# Mutations in an antibody Fv against a KEOPS complex Pcc1-like subunit

The target was a Pcc1-like subunit from Methanobacteriaceae, part of the KEOPS complex that modifies transfer RNA. Its sequence was: MDNKNILKNIETIFEVEFNSENHAQIIYNSIKPELSFSRNDRSTTTIQLKNKSIIIEINSKDVVSLRASINSYVRWINLSMEILKI

The site spanned a helical surface and the β-strands beside it. The binder was an antibody Fv, whose heavy chain faced the helical part while its light chain lay mainly over the strands. The starting sequences were: VH: QVQLVQSGAEVKKPGASVKVSCKGSGYTFAYNYMHWVRQAPGQRLEWIGEIYPPKGITKYNQKFKGRVTLTVDISASTAYMELSSLRSEDTAVYYCARGTDDGELNIWGQGTLVTVSS VL: DVVMTQSPLSLPVTPGEPASISCRSSQSVQESKYFKYLNWYLQKPGQSPQLLIYGASDRASGVPDRFSGSGSGTDFTLKISRVEAEDVGVYYCMQGLQLPHTFGQGTKVEIK

Computed backbone of the complex, before any changes:
């Protein structure tokens, strides 16, 4: 299969909504600094706080890096909630 | 209710230092950025710096060239700003403000007037 | 430093009329087509600043819907659809993308 030249970019935007703006802000503050140390040169991620939600935009060059990025961010959010007891 | 309460007004001579405190209540102090912003009489707002309490990580406006130090005491829910080598142009109201590292400063203290008189 | 330039610097208004404030940055304060690091603050007479708009267009909690923000890149606008007497004060735009974070000169809105 020769799909190196078929897929150029995948843009994914997903939202994680919390029950309160305070919780969203706390989680946002805890995870945003970690994004600057991403190990996936094949993907870039930006993050925004919007009301009760964290909006995550991922631009990936391939499906494998996208999947790895999504899994990592979901894991970081979950761990942060457990540590912060929310 | 969420509140930031700052220490009282200060009068200082040139060359002295001032340390302003900012006590937070009604929210989780440790996991919110604390920023410091000043406003000289009739002037625009000026960002001084920020601190993220869990790691003690600070970022400063280079205009202050090492004259400013931001610290926190998490157990007291209190942030501090120390400004040294004061000059008359440092006369301003100094605010603490809580938020994110994007400058979404959603809670502000009442301000602390620092007067530097020669 | 990113220079933030507001216009007008003084804006006398009649209650009930619309008002519009422009903010221009010396370089883009947008990280992607979605993420804009432009905030608006109101400082009422004798008070601390209060956040009105963040992310160029999102209202802070408790801010009336007569306030709206728009713009992208280097050009941003705050609009008040119907000015009320309580809206008087100085409005500042602020960019949160680059360090140091910087504010505009302020726009003084007052009743004429």
């Amino acid at each position: 299969m020769d799909n190196k030249n078929i897929l150029k970019n995948i843009e994914t935007i997903f939202e994680v909504e919390f029950n309160s703006e305070n919780h969203a802000q706390i989680i946002y503050n805890s995870i945003k600094p970690e994004l600057s140390f991403s190990r996936n040169d094949r993907s870039t991620t930006t993050i925004q706080l919007k009301n009760k939600s964290i909006i995550i935009e991922i631009n990936s060059k391939d499906v494998v890096s996208l999947r790895a990025s999504i899994n990592s961010y979901v894991r970081w959010i979950n761990l942060s909630m457990e540590i912060l007891k929310i | 209710q969420v509140q930031l309460v700052q220490s009282g007004a200060e009068v200082k001579k040139p060359g002295a230092s001032v340390k302003v405190s900012c006590k937070g209540s009604g929210y989780t102090f440790a996991y919110n950025y604390m920023h410091w912003v000043r406003q000289a009489p009739g002037q625009r707002l000026e960002w001084i710096g920020e601190i993220y309490p869990p790691k003690g990580i600070t970022k400063y406006n280079q205009k202050f060239k090492g004259r400013v130090t931001l610290t926190v005491d998490i157990s007291a829910s209190t942030a501090y700003m120390e400004l040294s080598s004061l000059r008359s142009e440092d006369t301003a109201v100094y605010y603490c403000a809580r938020g994110t590292d994007d400058g979404e400063l959603n809670i502000w203290g009442q301000g602390t007037l620092v007067t530097v008189s020669s | 430093d990113v220079v933030m330039t507001q216009s007008p610097l003084s804006l006398p208004v009649t209650p009930g009329e619309p008002a519009s404030i422009s903010c221009r940055s010396s370089q883009s304060v947008q990280e992607s087509k979605y993420f804009k690091y432009l905030n608006w603050y109101l400082q009422k007479p004798g008070q601390s600043p209060q956040l009105l708009i963040y992310g160029a267009s999102d209202r802070a909690s408790g801010v009336p819907d007569r306030f709206s923000g728009s713009g992208s890149g280097t050009d941003f606008t705050l609009k008040i659809s119907r000015v009320e007497a309580e809206d008087v004060g100085v409005y500042y735009c602020m960019q949160g993308l680059q360090l140091p974070h910087t504010f505009g000169q302020g726009t003084k809105v007052e009743i004429k």

Residues are numbered sequentially along each chain, not by an antibody numbering scheme, and binder residues are labelled heavy or light. All structures and binding effects described here were predicted, and none was measured. Each trial made a mutation in the running best, which at first was the starting design, and was judged against it.

Trial 1. Heavy Tyr52Phe was predicted to leave binding essentially unchanged. This CDR-H2 tyrosine rested against target Asn29, and phenylalanine did the same, suggesting that the hydroxyl group contributed little. The starting design remained the running best.

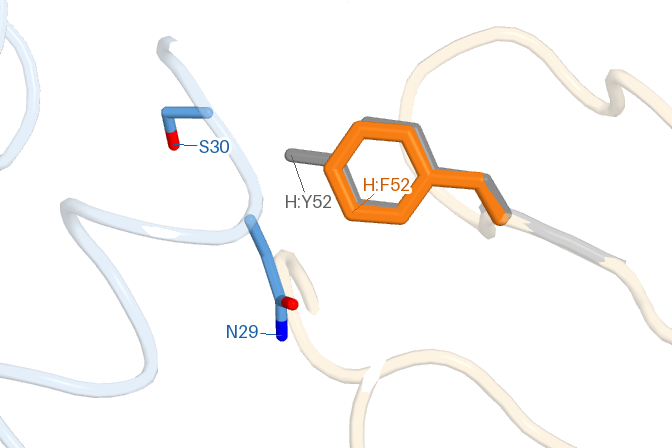
Heavy Tyr52Phe is shown near target Asn29 and Ser30, with the old side chain in gray, the new one in orange and the target residues in blue. The close-ups each come from a single predicted structure, whose polar contacts are dashed; the discussion ignores those that don't recur across predictions.

Trial 2. Heavy Tyr52Gln was predicted to weaken binding and was set aside. The variant could not be placed reliably on the target, so its contacts were unknown. A flexible, polar glutamine was probably a poor substitute for the flat ring that had covered target Asn29.

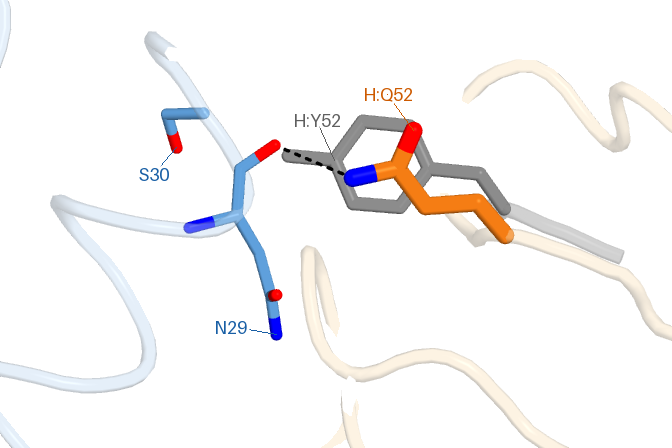
Heavy Tyr52Gln is shown near target Asn29 and Ser30.

Trial 3. For heavy Thr100Ser, the predicted effect was negative, and threonine stayed. This CDR-H3 residue had nestled against target Gln25 and Tyr28. Serine keeps the hydroxyl but lacks the methyl group, so lost packing was a plausible cause, although the modelled complex was too uncertain to show it.

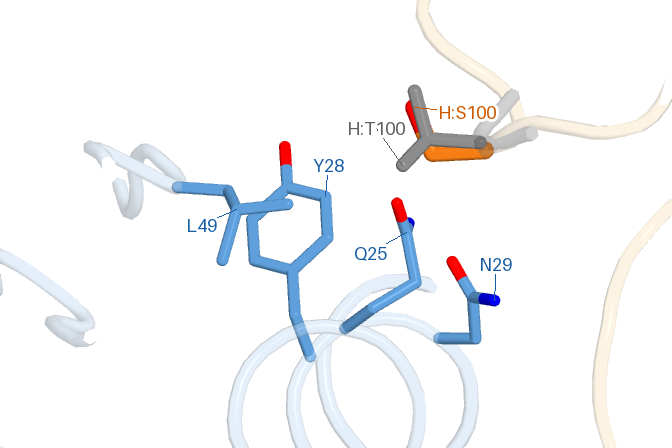
Heavy Thr100Ser is shown with target Gln25, Tyr28, Asn29 and Leu49.

Trial 4. Light Glu31Arg was expected to make little difference to affinity and was not adopted. Both side chains lay against target Thr46 from CDR-L1. Since reversing the charge was tolerated, that contact seemed not to depend on the charged tip.

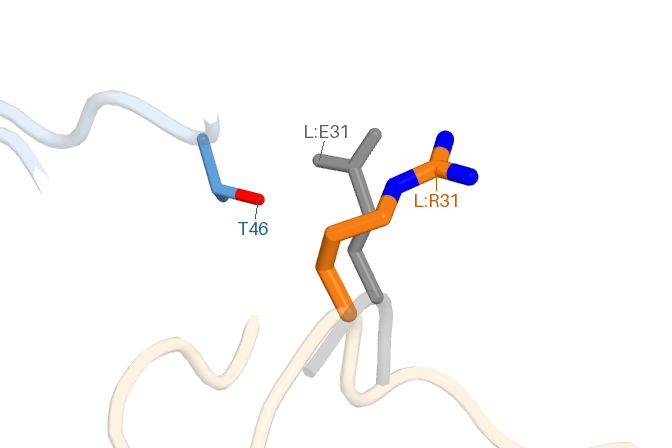
Light Glu31Arg is shown beside target Thr46.

Trial 5. Heavy Tyr52Lys was predicted to diminish binding, so tyrosine was retained. No dependable structure showed whether lysine still reached target Asn29. With phenylalanine tolerated and both glutamine and lysine unfavorable, the simplest inference was that the position needed an aromatic ring.

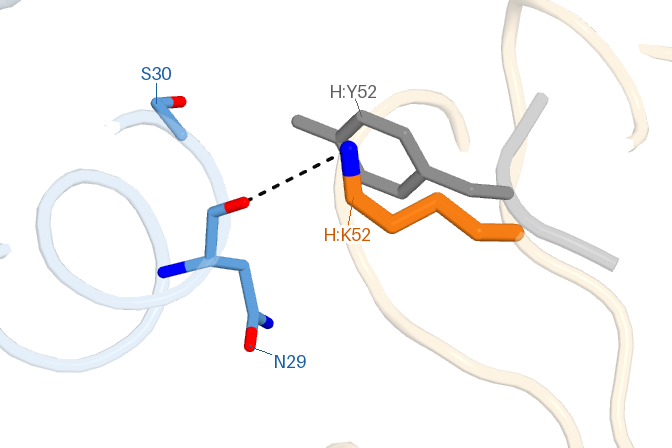
Heavy Tyr52Lys is shown near target Asn29 and Ser30.

Trial 6. Light Ser61Asp was expected to reduce affinity and was dropped. The CDR-L2 serine had only grazed target Glu21. Aspartate would bring a negative charge near that acidic side chain, making repulsion a reasonable explanation, but the variant's position on the target was unresolved.

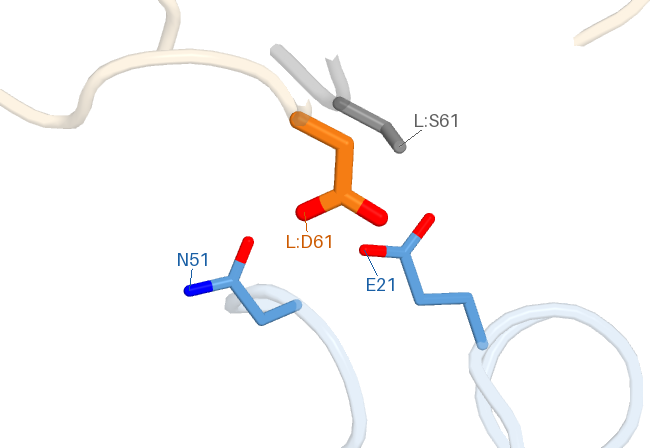
Light Ser61Asp is shown with target Glu21 and Asn51.

Trial 7. Heavy Gly99Asn had a negative predicted effect, and glycine was kept. Its backbone, in CDR-H3, had formed a hydrogen bond with target Asn29, whereas the variant gave no trustworthy arrangement. Glycine allows close approach and unusual backbone angles, and adding a side chain may have interfered with either.

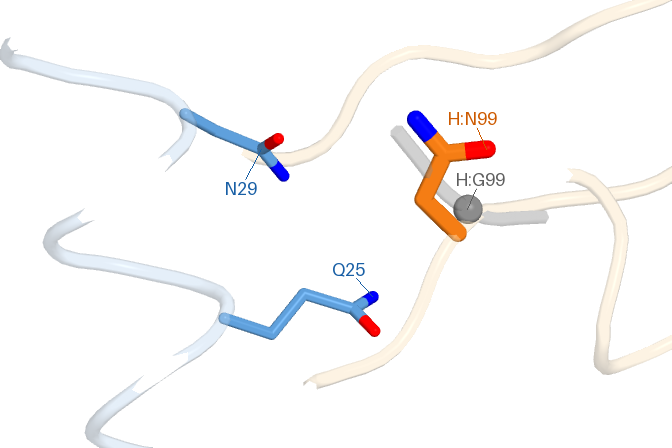
Heavy Gly99Asn is shown laid onto the earlier design's pose, with target Gln25 and Asn29.

Trial 8. Heavy Tyr31Met was predicted to weaken binding and was not carried forward. The CDR-H1 tyrosine had pressed against target Ile26 and Leu84 while its backbone hydrogen-bonded to target Asn29. Methionine's contacts could not be established. Although also hydrophobic, it may have covered this nonpolar patch less well than a broad, rigid ring.

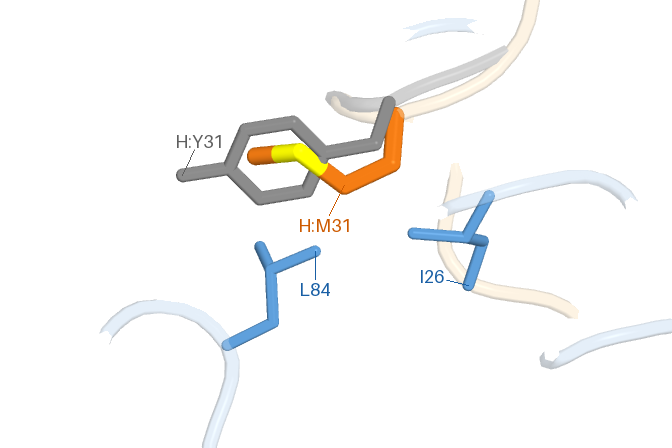
Heavy Tyr31Met is shown with target Ile26 and Leu84.

Trial 9. With light Tyr34Gly, binding was predicted to diminish, and the starting design again stood. This CDR-L1 tyrosine had hydrogen-bonded to target Glu11 and lain across target Glu11, Ile13 and Glu57. The variant's placement was uncertain, but glycine could supply none of the side-chain contacts and may also have loosened the loop.

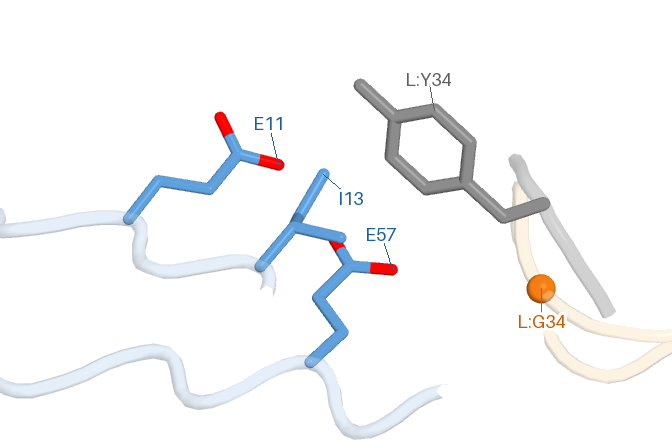
Light Tyr34Gly is shown with target Glu11, Ile13 and Glu57.

Trial 10. The predicted effect of heavy Asp102Val was neutral, so the running best did not change. The CDR-H3 aspartate had packed against target Tyr28, hydrogen-bonded to it and formed a salt bridge with target Lys32. Valine merely brushed both residues, so the contacts did not explain the result. Possibly the polar interactions had only just repaid the cost of removing water from the charged group.

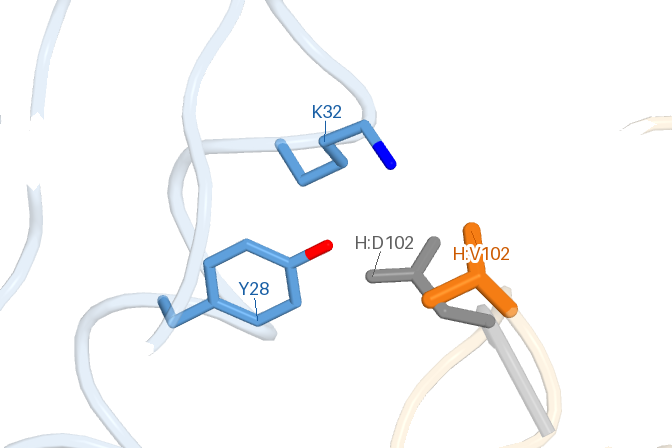
Heavy Asp102Val is shown with target Tyr28 and Lys32.

Trial 11. Light Asp58Trp was predicted to strengthen binding, and the variant became the running best. The CDR-L2 aspartate had leaned on target Lys50 and formed a salt bridge with it. Tryptophan gave up the charge pairing but spread over both target Gln48 and Lys50. These polar residues have hydrocarbon stems, and covering them with a large ring was apparently worth more than the salt bridge.

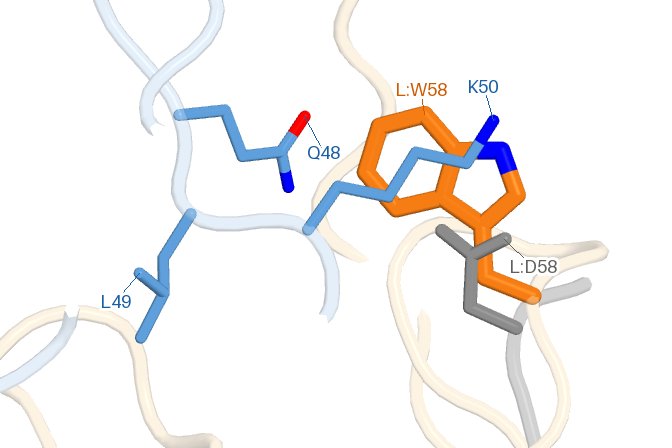
Light Asp58Trp is shown with target Gln48, Leu49 and Lys50.

Trial 12. Light Tyr37Gln was expected to enhance affinity and was carried forward alongside light Trp58. The CDR-L1 tyrosine had rested on target Gln48, whereas glutamine hydrogen-bonded to it, as one amide readily does to another. Nearby, light Glu31 exchanged its packing against target Thr46 for a salt bridge with target Lys32. Heavy Asp101 lost its packing against that lysine, and the backbone of light Lys36 lost a hydrogen bond to target Gln48. The benefit may therefore have come from the new hydrogen bond, the wider rearrangement or both.

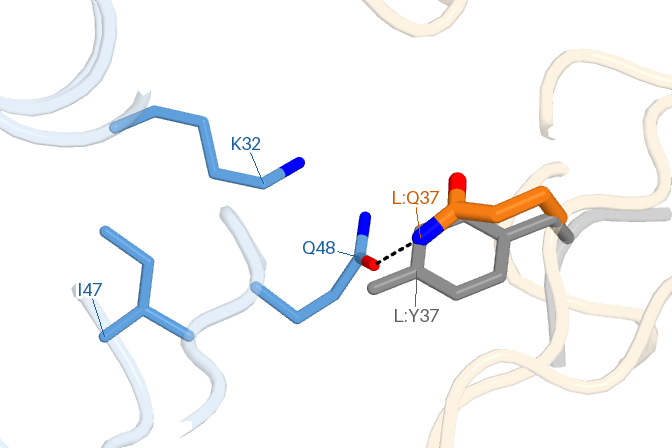
Light Tyr37Gln is shown with target Lys32, Ile47 and Gln48.

Trial 13. Heavy Thr100His was predicted to weaken binding greatly and was rejected. Histidine kept threonine's packing against target Gln25 and Tyr28, reached target Leu49 and hydrogen-bonded to target Asn29. Around it, however, hydrogen bonds disappeared between heavy Asn32 and target Gln25, the heavy Gly99 backbone and target Asn29, and heavy Asp102 and target Tyr28. The bulky ring seemed to gain its own contacts by disturbing those of its neighbors.

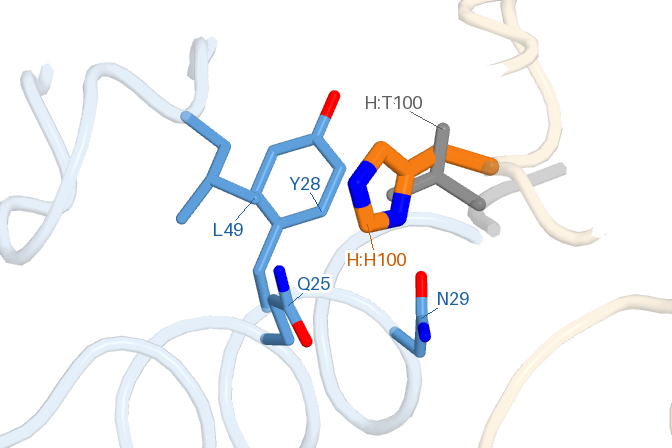
Heavy Thr100His is shown with target Gln25, Tyr28, Asn29 and Leu49.

Trial 14. Heavy Asp101Pro was predicted to boost binding and joined the running best. By this stage the CDR-H3 aspartate made only glancing contact with target Tyr28, Asn29 and Lys32. Proline fitted against target Asn29, Lys32 and Pro33, and the adjacent heavy Asp102 gained packing against target Tyr28. The compact nonpolar ring probably suited this helical surface better than a poorly engaged charge, and it may also have stiffened the loop.

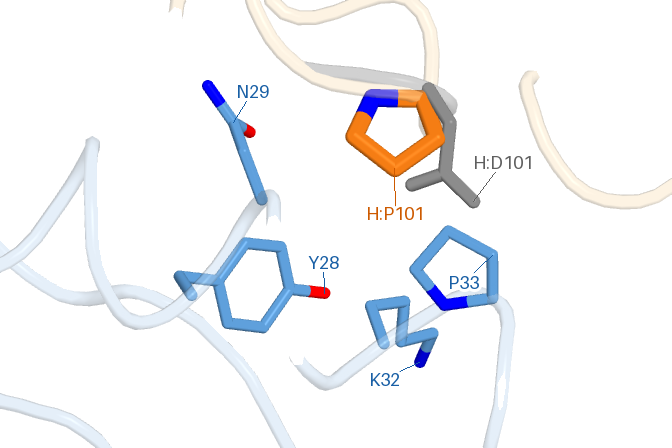
Heavy Asp101Pro is shown with target Tyr28, Asn29, Lys32 and Pro33.

Trial 15. For light Tyr54Asn, the predicted effect was positive, and the mutation was kept. This framework tyrosine had lain against target Lys50 and hydrogen-bonded to the backbone and side chain of target Asn51. Asparagine instead bonded to the backbone of target Leu49. Light Trp58 now packed against that leucine too, while the backbones of light Lys36 and light Arg59 gained hydrogen bonds to target Gln48 and Asn51, respectively. The shorter side chain plausibly let the surrounding loops settle closer to the strand.

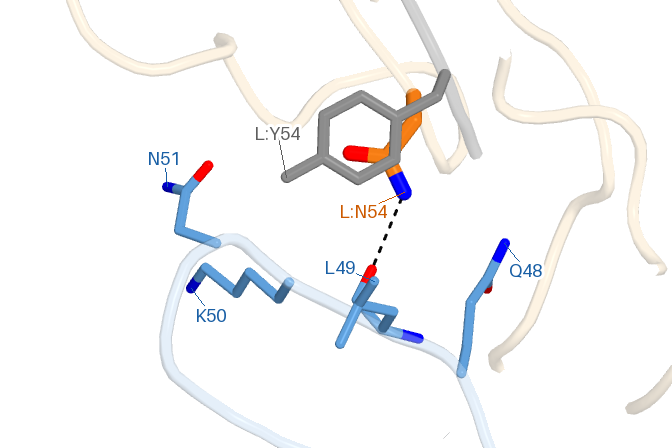
Light Tyr54Asn is shown with target Gln48, Leu49, Lys50 and Asn51.

Trial 16. Light Trp58Asp, a return to the starting residue, was expected to reduce affinity, so tryptophan remained. Its ring had covered target Gln48, Leu49 and Lys50, whereas aspartate packed only against the lysine. The backbone hydrogen bond from light Arg59 to target Asn51 was also lost. Together with trial 11, this suggested that broad coverage mattered more here than complementary charge.

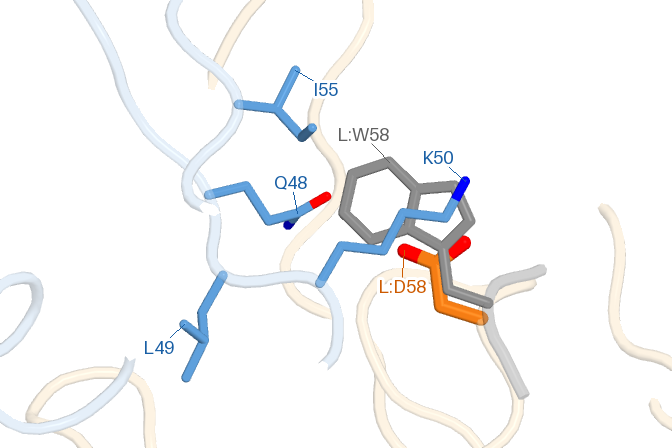
Light Trp58Asp is shown with target Gln48, Leu49, Lys50 and Ile55.

Trial 17. Heavy Thr100Asn left predicted binding about the same, and threonine was retained. Asparagine stayed against target Tyr28 but no longer packed against target Gln25, which also lost its hydrogen bond to heavy Asn32. New packing between heavy Pro101 and target Tyr28 may have compensated. Although serine, histidine and asparagine were tried in different backgrounds, their results suggested a preference for a side chain near threonine's size.

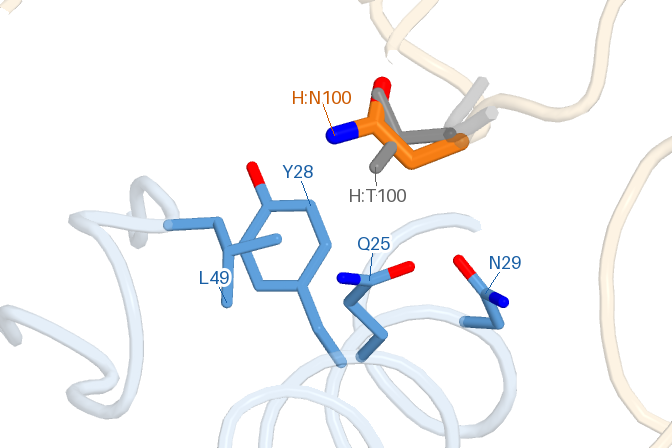
Heavy Thr100Asn is shown with target Gln25, Tyr28, Asn29 and Leu49.

The best design overall came from trial 15 and carried heavy Asp101Pro + light Tyr37Gln + light Tyr54Asn + light Asp58Trp. It was predicted to bind far more strongly than the starting design, and its interface was modelled with confidence. Its sequences were: VH: QVQLVQSGAEVKKPGASVKVSCKGSGYTFAYNYMHWVRQAPGQRLEWIGEIYPPKGITKYNQKFKGRVTLTVDISASTAYMELSSLRSEDTAVYYCARGTPDGELNIWGQGTLVTVSS VL: DVVMTQSPLSLPVTPGEPASISCRSSQSVQESKYFKQLNWYLQKPGQSPQLLINGASWRASGVPDRFSGSGSGTDFTLKISRVEAEDVGVYYCMQGLQLPHTFGQGTKVEIK

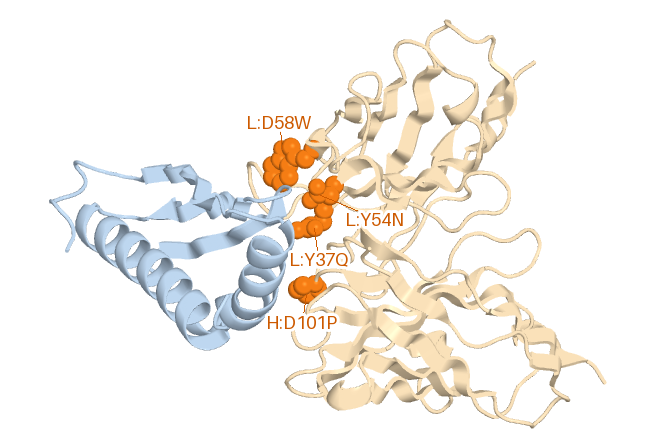
The whole final complex is shown with the target in pale blue, the binder in pale orange and the side chains that differ from the start as orange spheres.

On the target's helical surface, the predictions favored aromatic rings around a compact CDR-H3. Heavy Tyr31 covered target Ile26 and Leu84, and either tyrosine or phenylalanine at heavy position 52 covered target Asn29. Against the target stretch from Gln25 to Pro33, the preferred loop had glycine at heavy position 99, threonine or asparagine at 100 and proline at 101. Heavy Asn32 and Asn106 supplied hydrogen bonds to target Gln25, and heavy Lys55 paired with target Glu34, although these binder positions were never varied.

Along the strands, the predictions favored broad rings combined with smaller amides. Light Tyr34 engaged target Glu11, Ile13 and Glu57, the untested light Phe35 lay across the adjacent strand surface, and light Trp58 covered target Gln48 through Lys50. Asparagine was preferred to tyrosine at light position 54, where it reached the target backbone. Glutamine was likewise preferred at light position 37, though its hydrogen bond to target Gln48 was not among the final contacts.

The predictions argued against removing the rings at heavy positions 31 and 52 or light positions 34 and 58, crowding heavy positions 99 and 100, trimming heavy Thr100 to serine, or placing an acid at light position 61 beside target Glu21. Salt bridges were an unreliable guide, since the one at heavy position 102 was dispensable and the one at light position 58 was better traded for packing. Overall, the predictions favored side chains that fitted the surface closely while leaving room for their neighbors' hydrogen bonds.